Reading mutations in a nanobody against a Thermomonas peptidase

The surface this nanobody covers is a patch of strands and loops, edged by a helix, on an S24/S26 family peptidase from Thermomonas. Every structure and binding outcome here is computed, and none is measured.

Target sequence: GRMPQPQERVLTVCPERQADLRLALARQALQTAGHLRIRAFGSSMLPAILPGDLLTFRAATRADALPGQIVLTATDDNAWRVHRIAAVDGDWVLTRGDALRHRDPPLPRASLLGVLEAQQRGERILAIDRSPNRLLPRTTRWLLRHLPLAHRLARITARRWPRLIELAA

Starting nanobody: QVQLQESGGGLVQSGGSLRLSCAASRNILKSSAFGWYRQAPGNQRELVASIASRGRTFYVDSVKGRFTISRDIAENTVYLQMNSLNPEDTAVYYCKGLMARGERLTHYWGKGTQVTVSS

Predicted starting complex, target first:
């Protein structure tokens, strides 16, 4: 018989109902296994991260708090969130979803849980874009952030035809 | 335009408690994160505790279990309850507020209050 592979296990717990459990499991996995794999949900990081992408995080260190890094953080509601660092100011970081207009509330630098180290889409291993808002991604981000219809269509397209989002990015 | 005023520092014996207060001149507690920092002579200023705009708290390991950060939104005041104090806690304590405006953070610092813990 075939045995399950521990490193391929993905957390599939419903985010809204079990936020405290998901956060506790994420902390434990990062502390004991050194990394955590989760499947992306939502559209806040379009076009860089599509729903269904398999994301691997390692535990964050203070040195990882750099603009452009994609990080796992805890929200005030004890859920987790995957967003990009927009700015670092001493002991504090500001994060934002690539497709979102508004930044997240400030977080202590030491409270970052993980940093994205691998991204898989289907069978493809993707290069992680850590650029701090360069010209080409900025134009795409502006459209998604300021045109709600464009954001909604991109979310639908990313779920059904992810290759089209990749070509348009 | 926002001013922060700390109070509650002083001299206390080892094992004692103090409660620091940080009064904000405007009603900004729901839109700002706050942190308490301390600076001992010869050391860099370090964050010891913080409270996010929606209330989530964070503590550094050296004070966890002994210090509690809290706030009273109606009084526009952030508190630091310090219990089981030891001489290593001796420092000037600063309140810092942070408000996000667009892509920038706006910082507000208090003047600091001295805490001295005698053995």
């Amino acid at each position: 018989g075939r045995m399950p592979q521990p490193q391929e296990r993905v957390l599939t717990v419903c985010p809204e109902r079990q936020a405290d459990l998901r956060l506790a499991l994420a902390r434990q996995a990062l502390q004991t296994a050194g990394h955590l794999r989760i499947r992306a949900f939502g559209s806040s990081m379009l076009p860089a991260i599509l729903p269904g992408d398999l994301l691997t995080f390692r535990a964050a260190t203070r040195a990882d708090a750099l603009p452009g890094q994609i990080v796992l953080t805890a929200t005030d509601d004890n859920a987790w969130r995957v967003h990009r660092i927009a700015a670092v100011d001493g002991d504090w970081v500001l994060t934002r979803g690539d497709a979102l207009r508004h930044r997240d509330p400030p977080l202590p630098r030491a409270s970052l849980l993980g940093v994205l180290e691998a991204q898989q889409r289907g069978e493809r291993i993707l290069a992680i874009d850590r650029s701090p808002n360069r010209l080409l991604p900025r134009t795409t981000r502006w459209l998604l952030r300021h045109l709600p219809l464009a954001h909604r269509l991109a979310r639908i397209t990313a779920r059904r035809w992810p290759r089209l989002i990749e070509l348009a990015a | 335009q926002v001013q922060l005023q700390e109070s509650g520092g002083g001299l206390v014996q080892s094992g004692g408690s103090l409660r620091l207060s940080c009064a904000a001149s405007r009603n900004i507690l729901k839109s700002s994160a706050f942190g308490w920092y301390r600076q001992a002579p010869g050391n860099q200023r370090e964050l010891v505790a913080s409270i996010a705009s929606r209330g989530r708290t964070f503590y550094v390991d050296s004070v966890k279990g002994r210090f509690t950060i809290s706030r009273d939104i109606a009084e526009n005041t952030v508190y630091l309850q310090m219990n089981s104090l030891n001489p290593e806690d001796t420092a000037v304590y600063y309140c810092k507020g942070l408000m996000a405006r667009g892509e920038r953070l706006t910082h507000y610092w208090g003047k600091g209050t001295q805490v001295t813990v005698s053995s």

Numbering runs sequentially along each chain, without an antibody scheme. Target residues are labelled as such, and all others belong to the nanobody. Each variant is built on and compared with the working design, the best so far. Initially this is the starting nanobody, which has no reliably modelled pose.

The S50R and R56N pair in CDR2 seems to hurt predicted binding. It moves a positive charge along the loop, but neither design docks convincingly, so contacts cannot explain the decline.

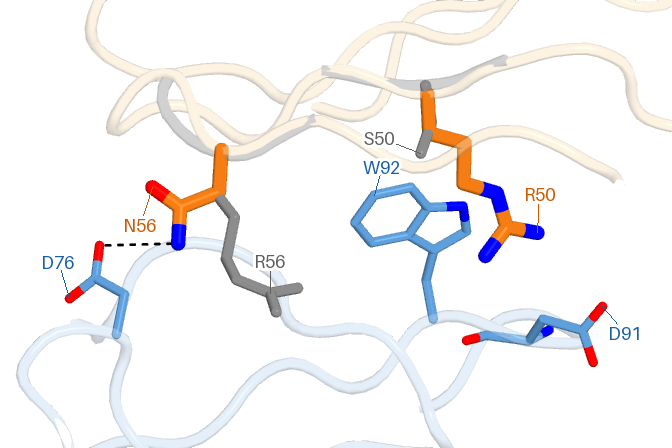
S50R and R56N near target D76, D91 and W92, with the old binder laid onto the new pose; old side chains are gray, new ones orange and target residues blue. In every panel, a dashed line is a polar contact in that particular model; a bond that most other predictions lack is treated as absent in the text.

Variant L98F with H107V behaves as a weaker binder in the model. CDR3 gains an aromatic ring at one position and loses a polar ring at another, with the pose still unresolved.

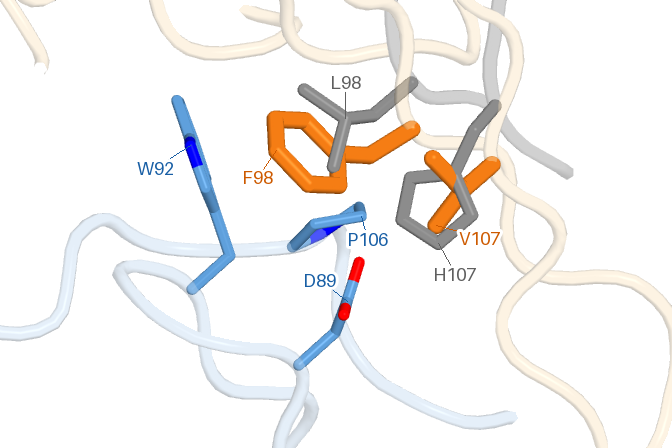
L98F and H107V beside target D89, W92 and P106.

What F58Y in CDR2 and E103G in CDR3 do to predicted binding is reduce it. They add a hydroxyl and remove a carboxylate, again without dependable contacts to interpret.

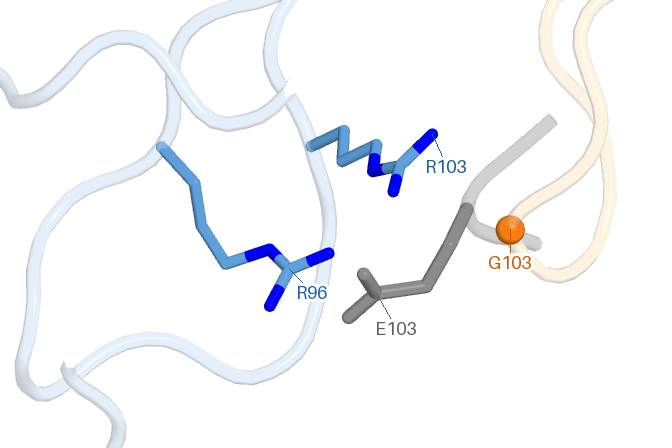
E103G beside target R96 and R103.

For E103G alone, predicted affinity is about unchanged. This suggests that F58Y contributes to the previous decline, although the pose remains uncertain. The starting design stays.

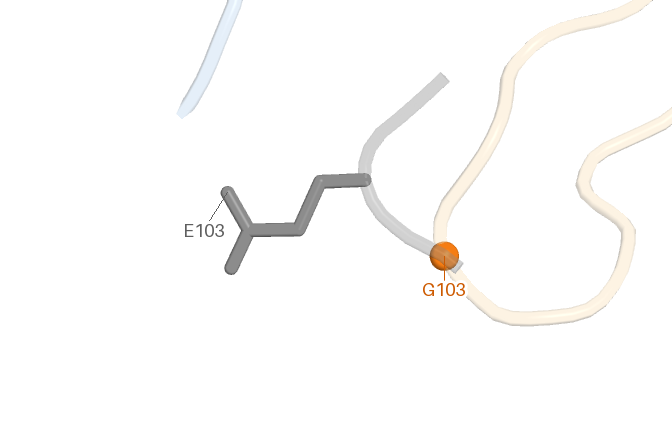
E103G with the old binder laid onto the new pose and no target residue close enough to draw.

The R54V and R56S pair seems to help predicted binding. A credible pose emerges, with V54 resting against target D76 and S56 making a backbone hydrogen bond to it. Shedding two long, charged side chains may let CDR2 approach closely, though neither mutation can be credited alone. Both enter the working design.

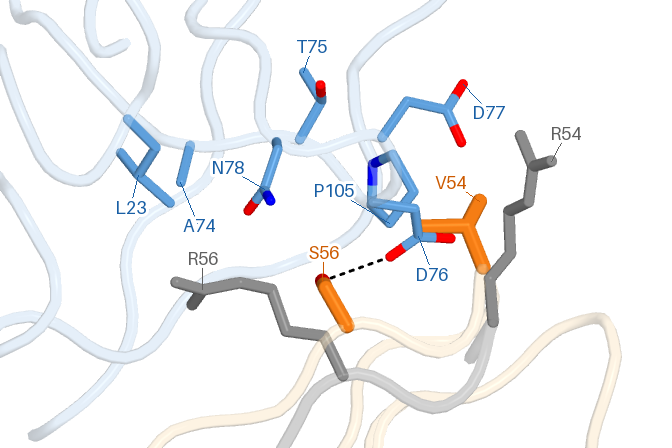
R54V and R56S near target T75, D76, D77 and P105.

Variant E103G, on this new background, behaves as a poorer binder in the model. E103 only grazes the target, including R96 and R103, yet glycine leaves the pose uncertain. Attraction to those arginines may matter even without tight contact. A mutation's effect can depend on its background.

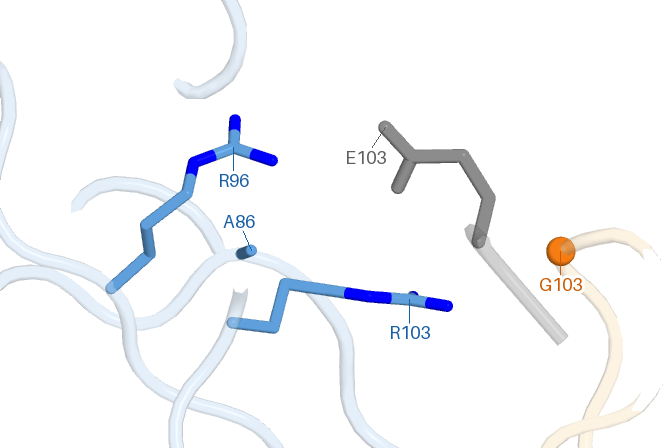
E103G beside target A86, R96 and R103.

Together, L98G and L105M in CDR3 reduce predicted binding. L98 lies against target W92, and L105 against target D89, L94 and P106. The variant no longer docks reliably, plausibly because these leucines supply useful nonpolar packing.

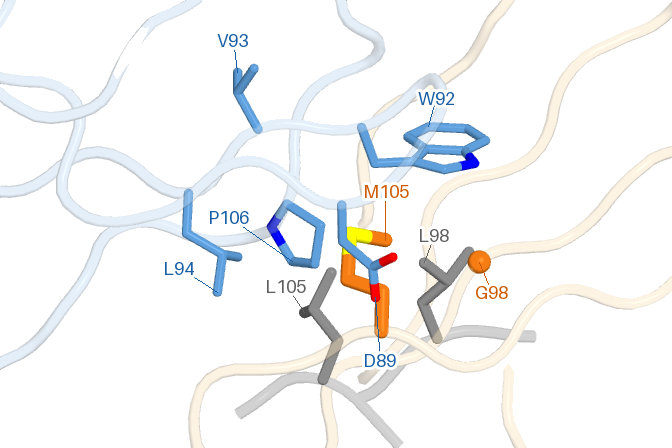
L98G and L105M beside target D89, W92, L94 and P106.

For G35Y in CDR1, predicted affinity falls sharply. G35 just brushes target W92, and tyrosine leaves no trustworthy pose. There may be no room for a ring here.

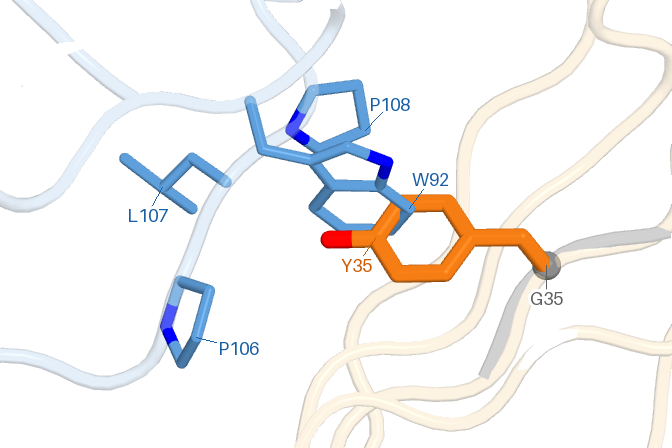
G35Y near target W92, P106, L107 and P108, with the variant laid onto the earlier pose.

The S53N change in CDR2 seems to hurt predicted binding. Serine lightly touches target P105, and asparagine unsettles the pose. So faint a contact does little to explain the loss.

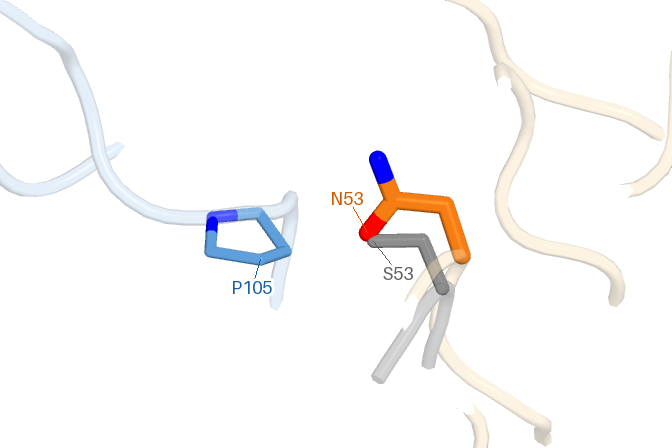
S53N beside target P105.

Variant S50N behaves as a much weaker binder in the model. S50 sits against target W92, and the pose becomes unreliable with asparagine. The larger amide may fit poorly beside the tryptophan ring.

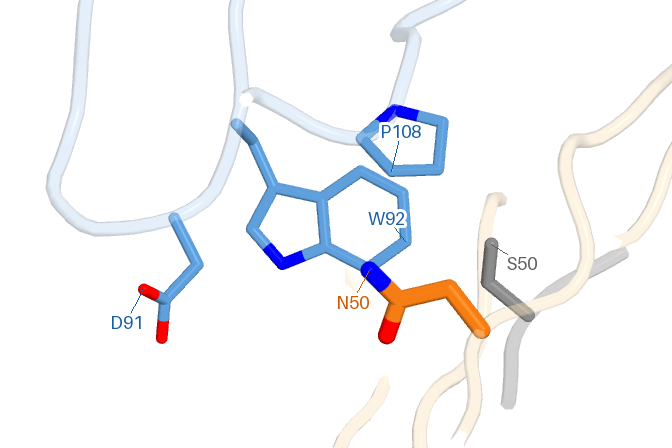
S50N beside target D91, W92 and P108.

What M99R and A100E in CDR3 do to predicted binding is improve it. Position 99 has no consistent target contact before or after. Position 100 trades packing on target L94 for light contact with target L94, R103, D104 and P106. A carboxylate near an arginine may help, but the mutations are not tested separately. Both join the working design.

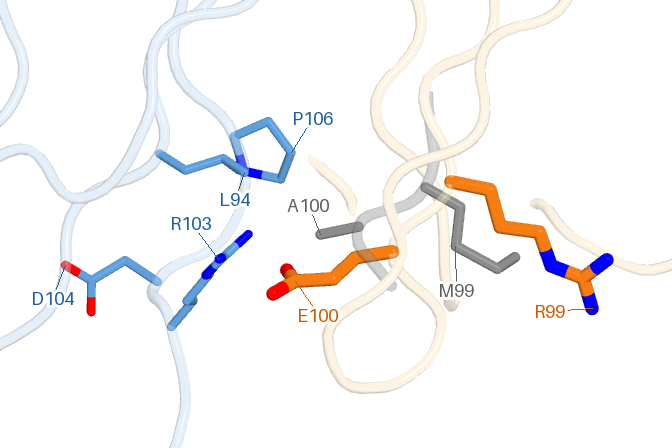
M99R and A100E near target L94, R103, D104 and P106.

For A33E with F34H in CDR1, predicted affinity drops steeply. A33 packs against target W92 while F34 skims it, and the variant has no dependable pose. Added charge and polarity may suit this nonpolar spot badly, or losing F34 may disturb the nanobody's core.

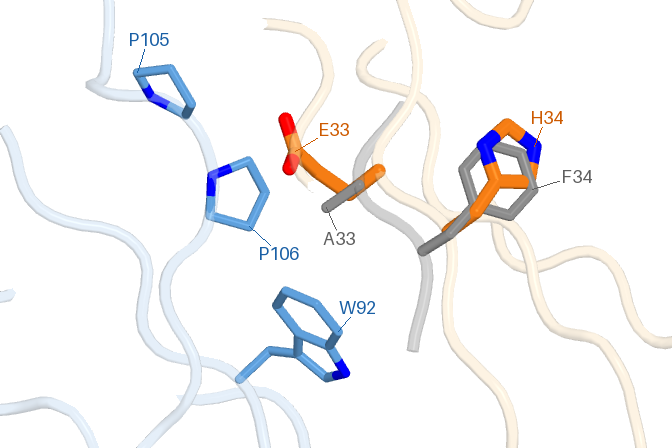
A33E and F34H near target W92, P105 and P106.

The G35R change seems to hurt predicted binding badly. Glycine's light touch on target W92 gives way to an uncertain pose. Arginine and tyrosine differ chemically but are both large, which points to crowding.

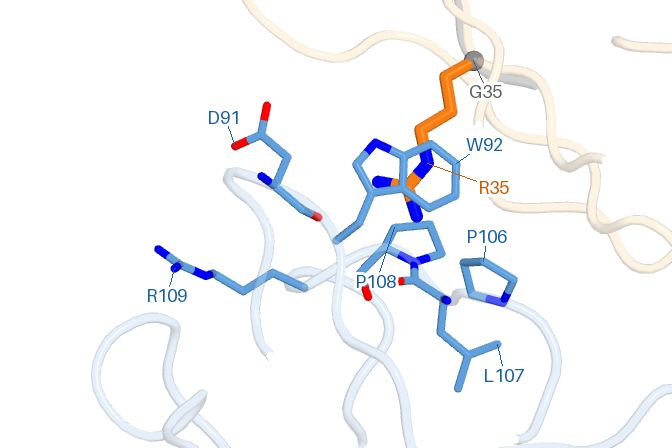
G35R near target D91, W92 and P108, with the variant laid onto the earlier pose.

Variant S50D with E103L behaves as a far poorer binder in the model. In the working design, S50 rests on target W92, and E103 now forms salt bridges with target R96 and R103. The variant puts a charge beside the ring, removes the arginines' partner and loses its clear pose. Either mutation could be responsible.

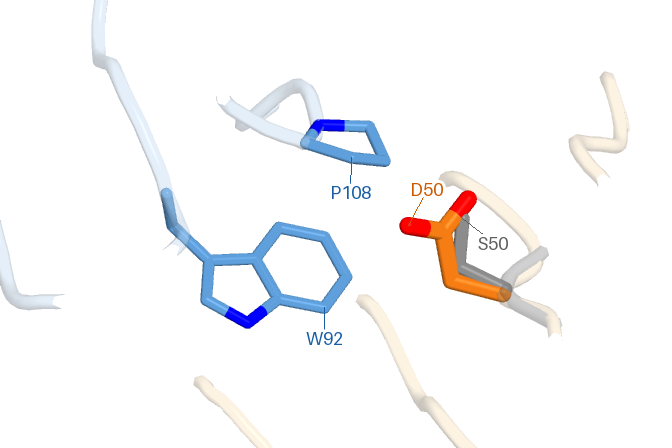
S50D near target W92 and P108, with the variant laid onto the earlier pose.

What A52S in CDR2 does to predicted binding is improve it greatly. Alanine makes no lasting contact, whereas serine packs against target P105, and the pose shifts. Framework residues Y37 and L47 now pack on target W92, while S50 leaves that ring to hydrogen-bond with the backbone of target P106. S56 loses its packing on target D76, and F58 on target A110. The gain probably reflects this wider reseating more than the hydroxyl's own contact. A52S joins the working design.

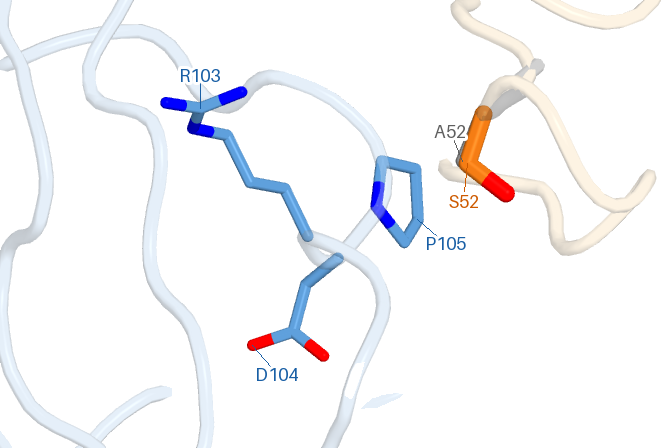
A52S near target R103, D104 and P105, with the old binder laid onto the new pose.

For I51L with F58H in CDR2, predicted affinity declines sharply. Position 51 loses its faint contact with target P105 and P106. F58 packs on target P105, L107 and P108 and makes a backbone hydrogen bond to target D76, whereas histidine lies against target A110 and S111. In the shifted pose, Y37 stops packing on target W92 and S50 loses its hydrogen bond. A more polar ring may suit the proline-rich stretch less well.

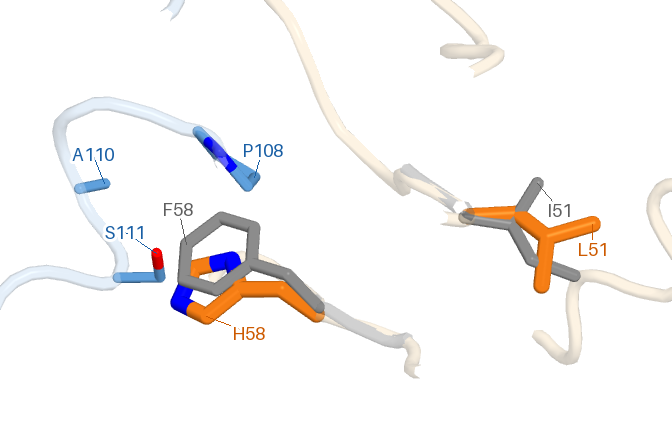
I51L and F58H near target P108, A110 and S111, with the old binder laid onto the new pose.

The S50F and G102D pair seems to hurt predicted binding severely. F50 packs against target W92, P106, L107 and P108 but cannot make serine's side-chain hydrogen bond. In CDR3, D102 loses glycine's backbone hydrogen bond to target R103. The pose shifts, taking L47 off target W92 and S52 off target P105. Extra packing at one position need not improve the whole interface.

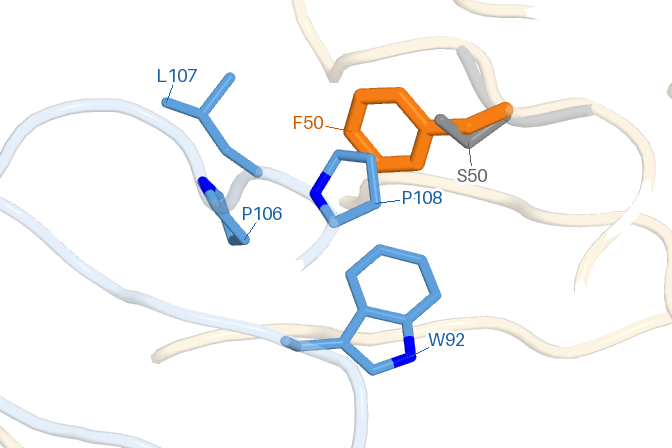
S50F near target W92, P106, L107 and P108, with the old binder laid onto the new pose.

Variant F34W with F58Y behaves as a weaker binder in the model. Position 34 only brushes target W92 either way. Y58 keeps target P108 but trades target D76, P105 and L107 for A110 and S111. As with H58, the pose shifts, costing Y37 its packing on target W92 and S50 its hydrogen bond. This suggests a preference for phenylalanine, though position 58 is never changed alone.

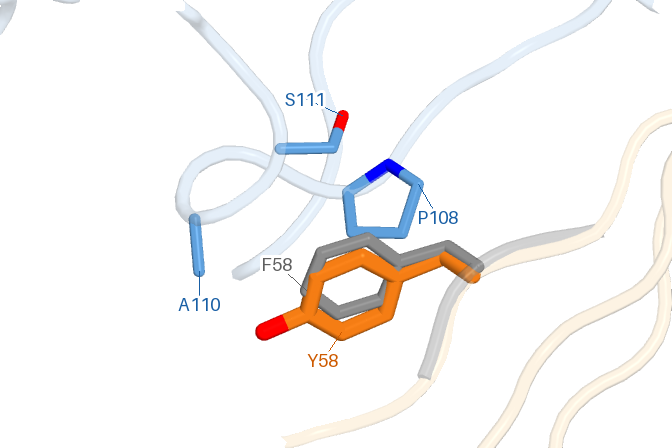
F58Y near target P108, A110 and S111, with the old binder laid onto the new pose.

The best design overall carries A52S, R54V, R56S, M99R and A100E. It has a confidently modelled interface and is predicted to bind far better than the start.

Final nanobody: QVQLQESGGGLVQSGGSLRLSCAASRNILKSSAFGWYRQAPGNQRELVASISSVGSTFYVDSVKGRFTISRDIAENTVYLQMNSLNPEDTAVYYCKGLRERGERLTHYWGKGTQVTVSS

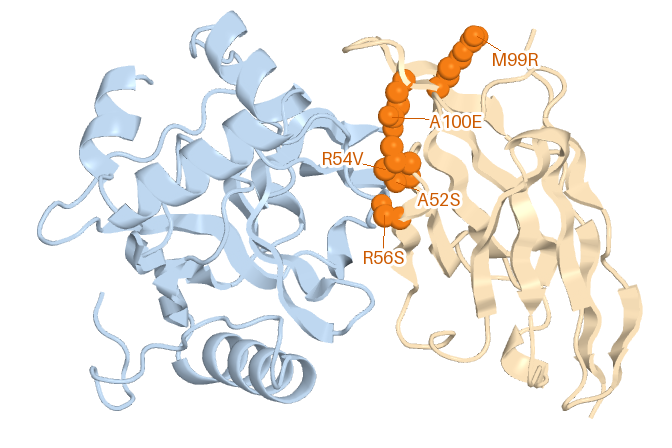
The final complex, with the target pale blue, the binder pale orange and side chains that differ from the start as orange spheres.

On this target, the predictions favor nonpolar and aromatic packing at the center. Y37, L47 and L98 surround target W92, with Y37 also hydrogen-bonding to it. F58 covers target P105, L107 and P108. Small side chains fit alongside: A33 and S50 against target P106, S52 and S56 against target P105, and V54 against target H102. S50 also supplies a hydroxyl for the target backbone.

Around that center, the predictions favor matched polar partners. T57 and the backbones of F58 and Y59 hydrogen-bond to target D76. K96 forms a salt bridge with target D89, and H107 hydrogen-bonds to it. Target R103 pairs with acidic E100 and E103 and with the backbone of G102.

The predictions disfavor bulk at position 35, larger replacements for S50, asparagine at 53 and losing the acid at 103 once the binder docks. More tentatively, since these changes come in pairs, they disfavor keeping both arginines at 54 and 56, or replacing A33, F58, L98 or G102.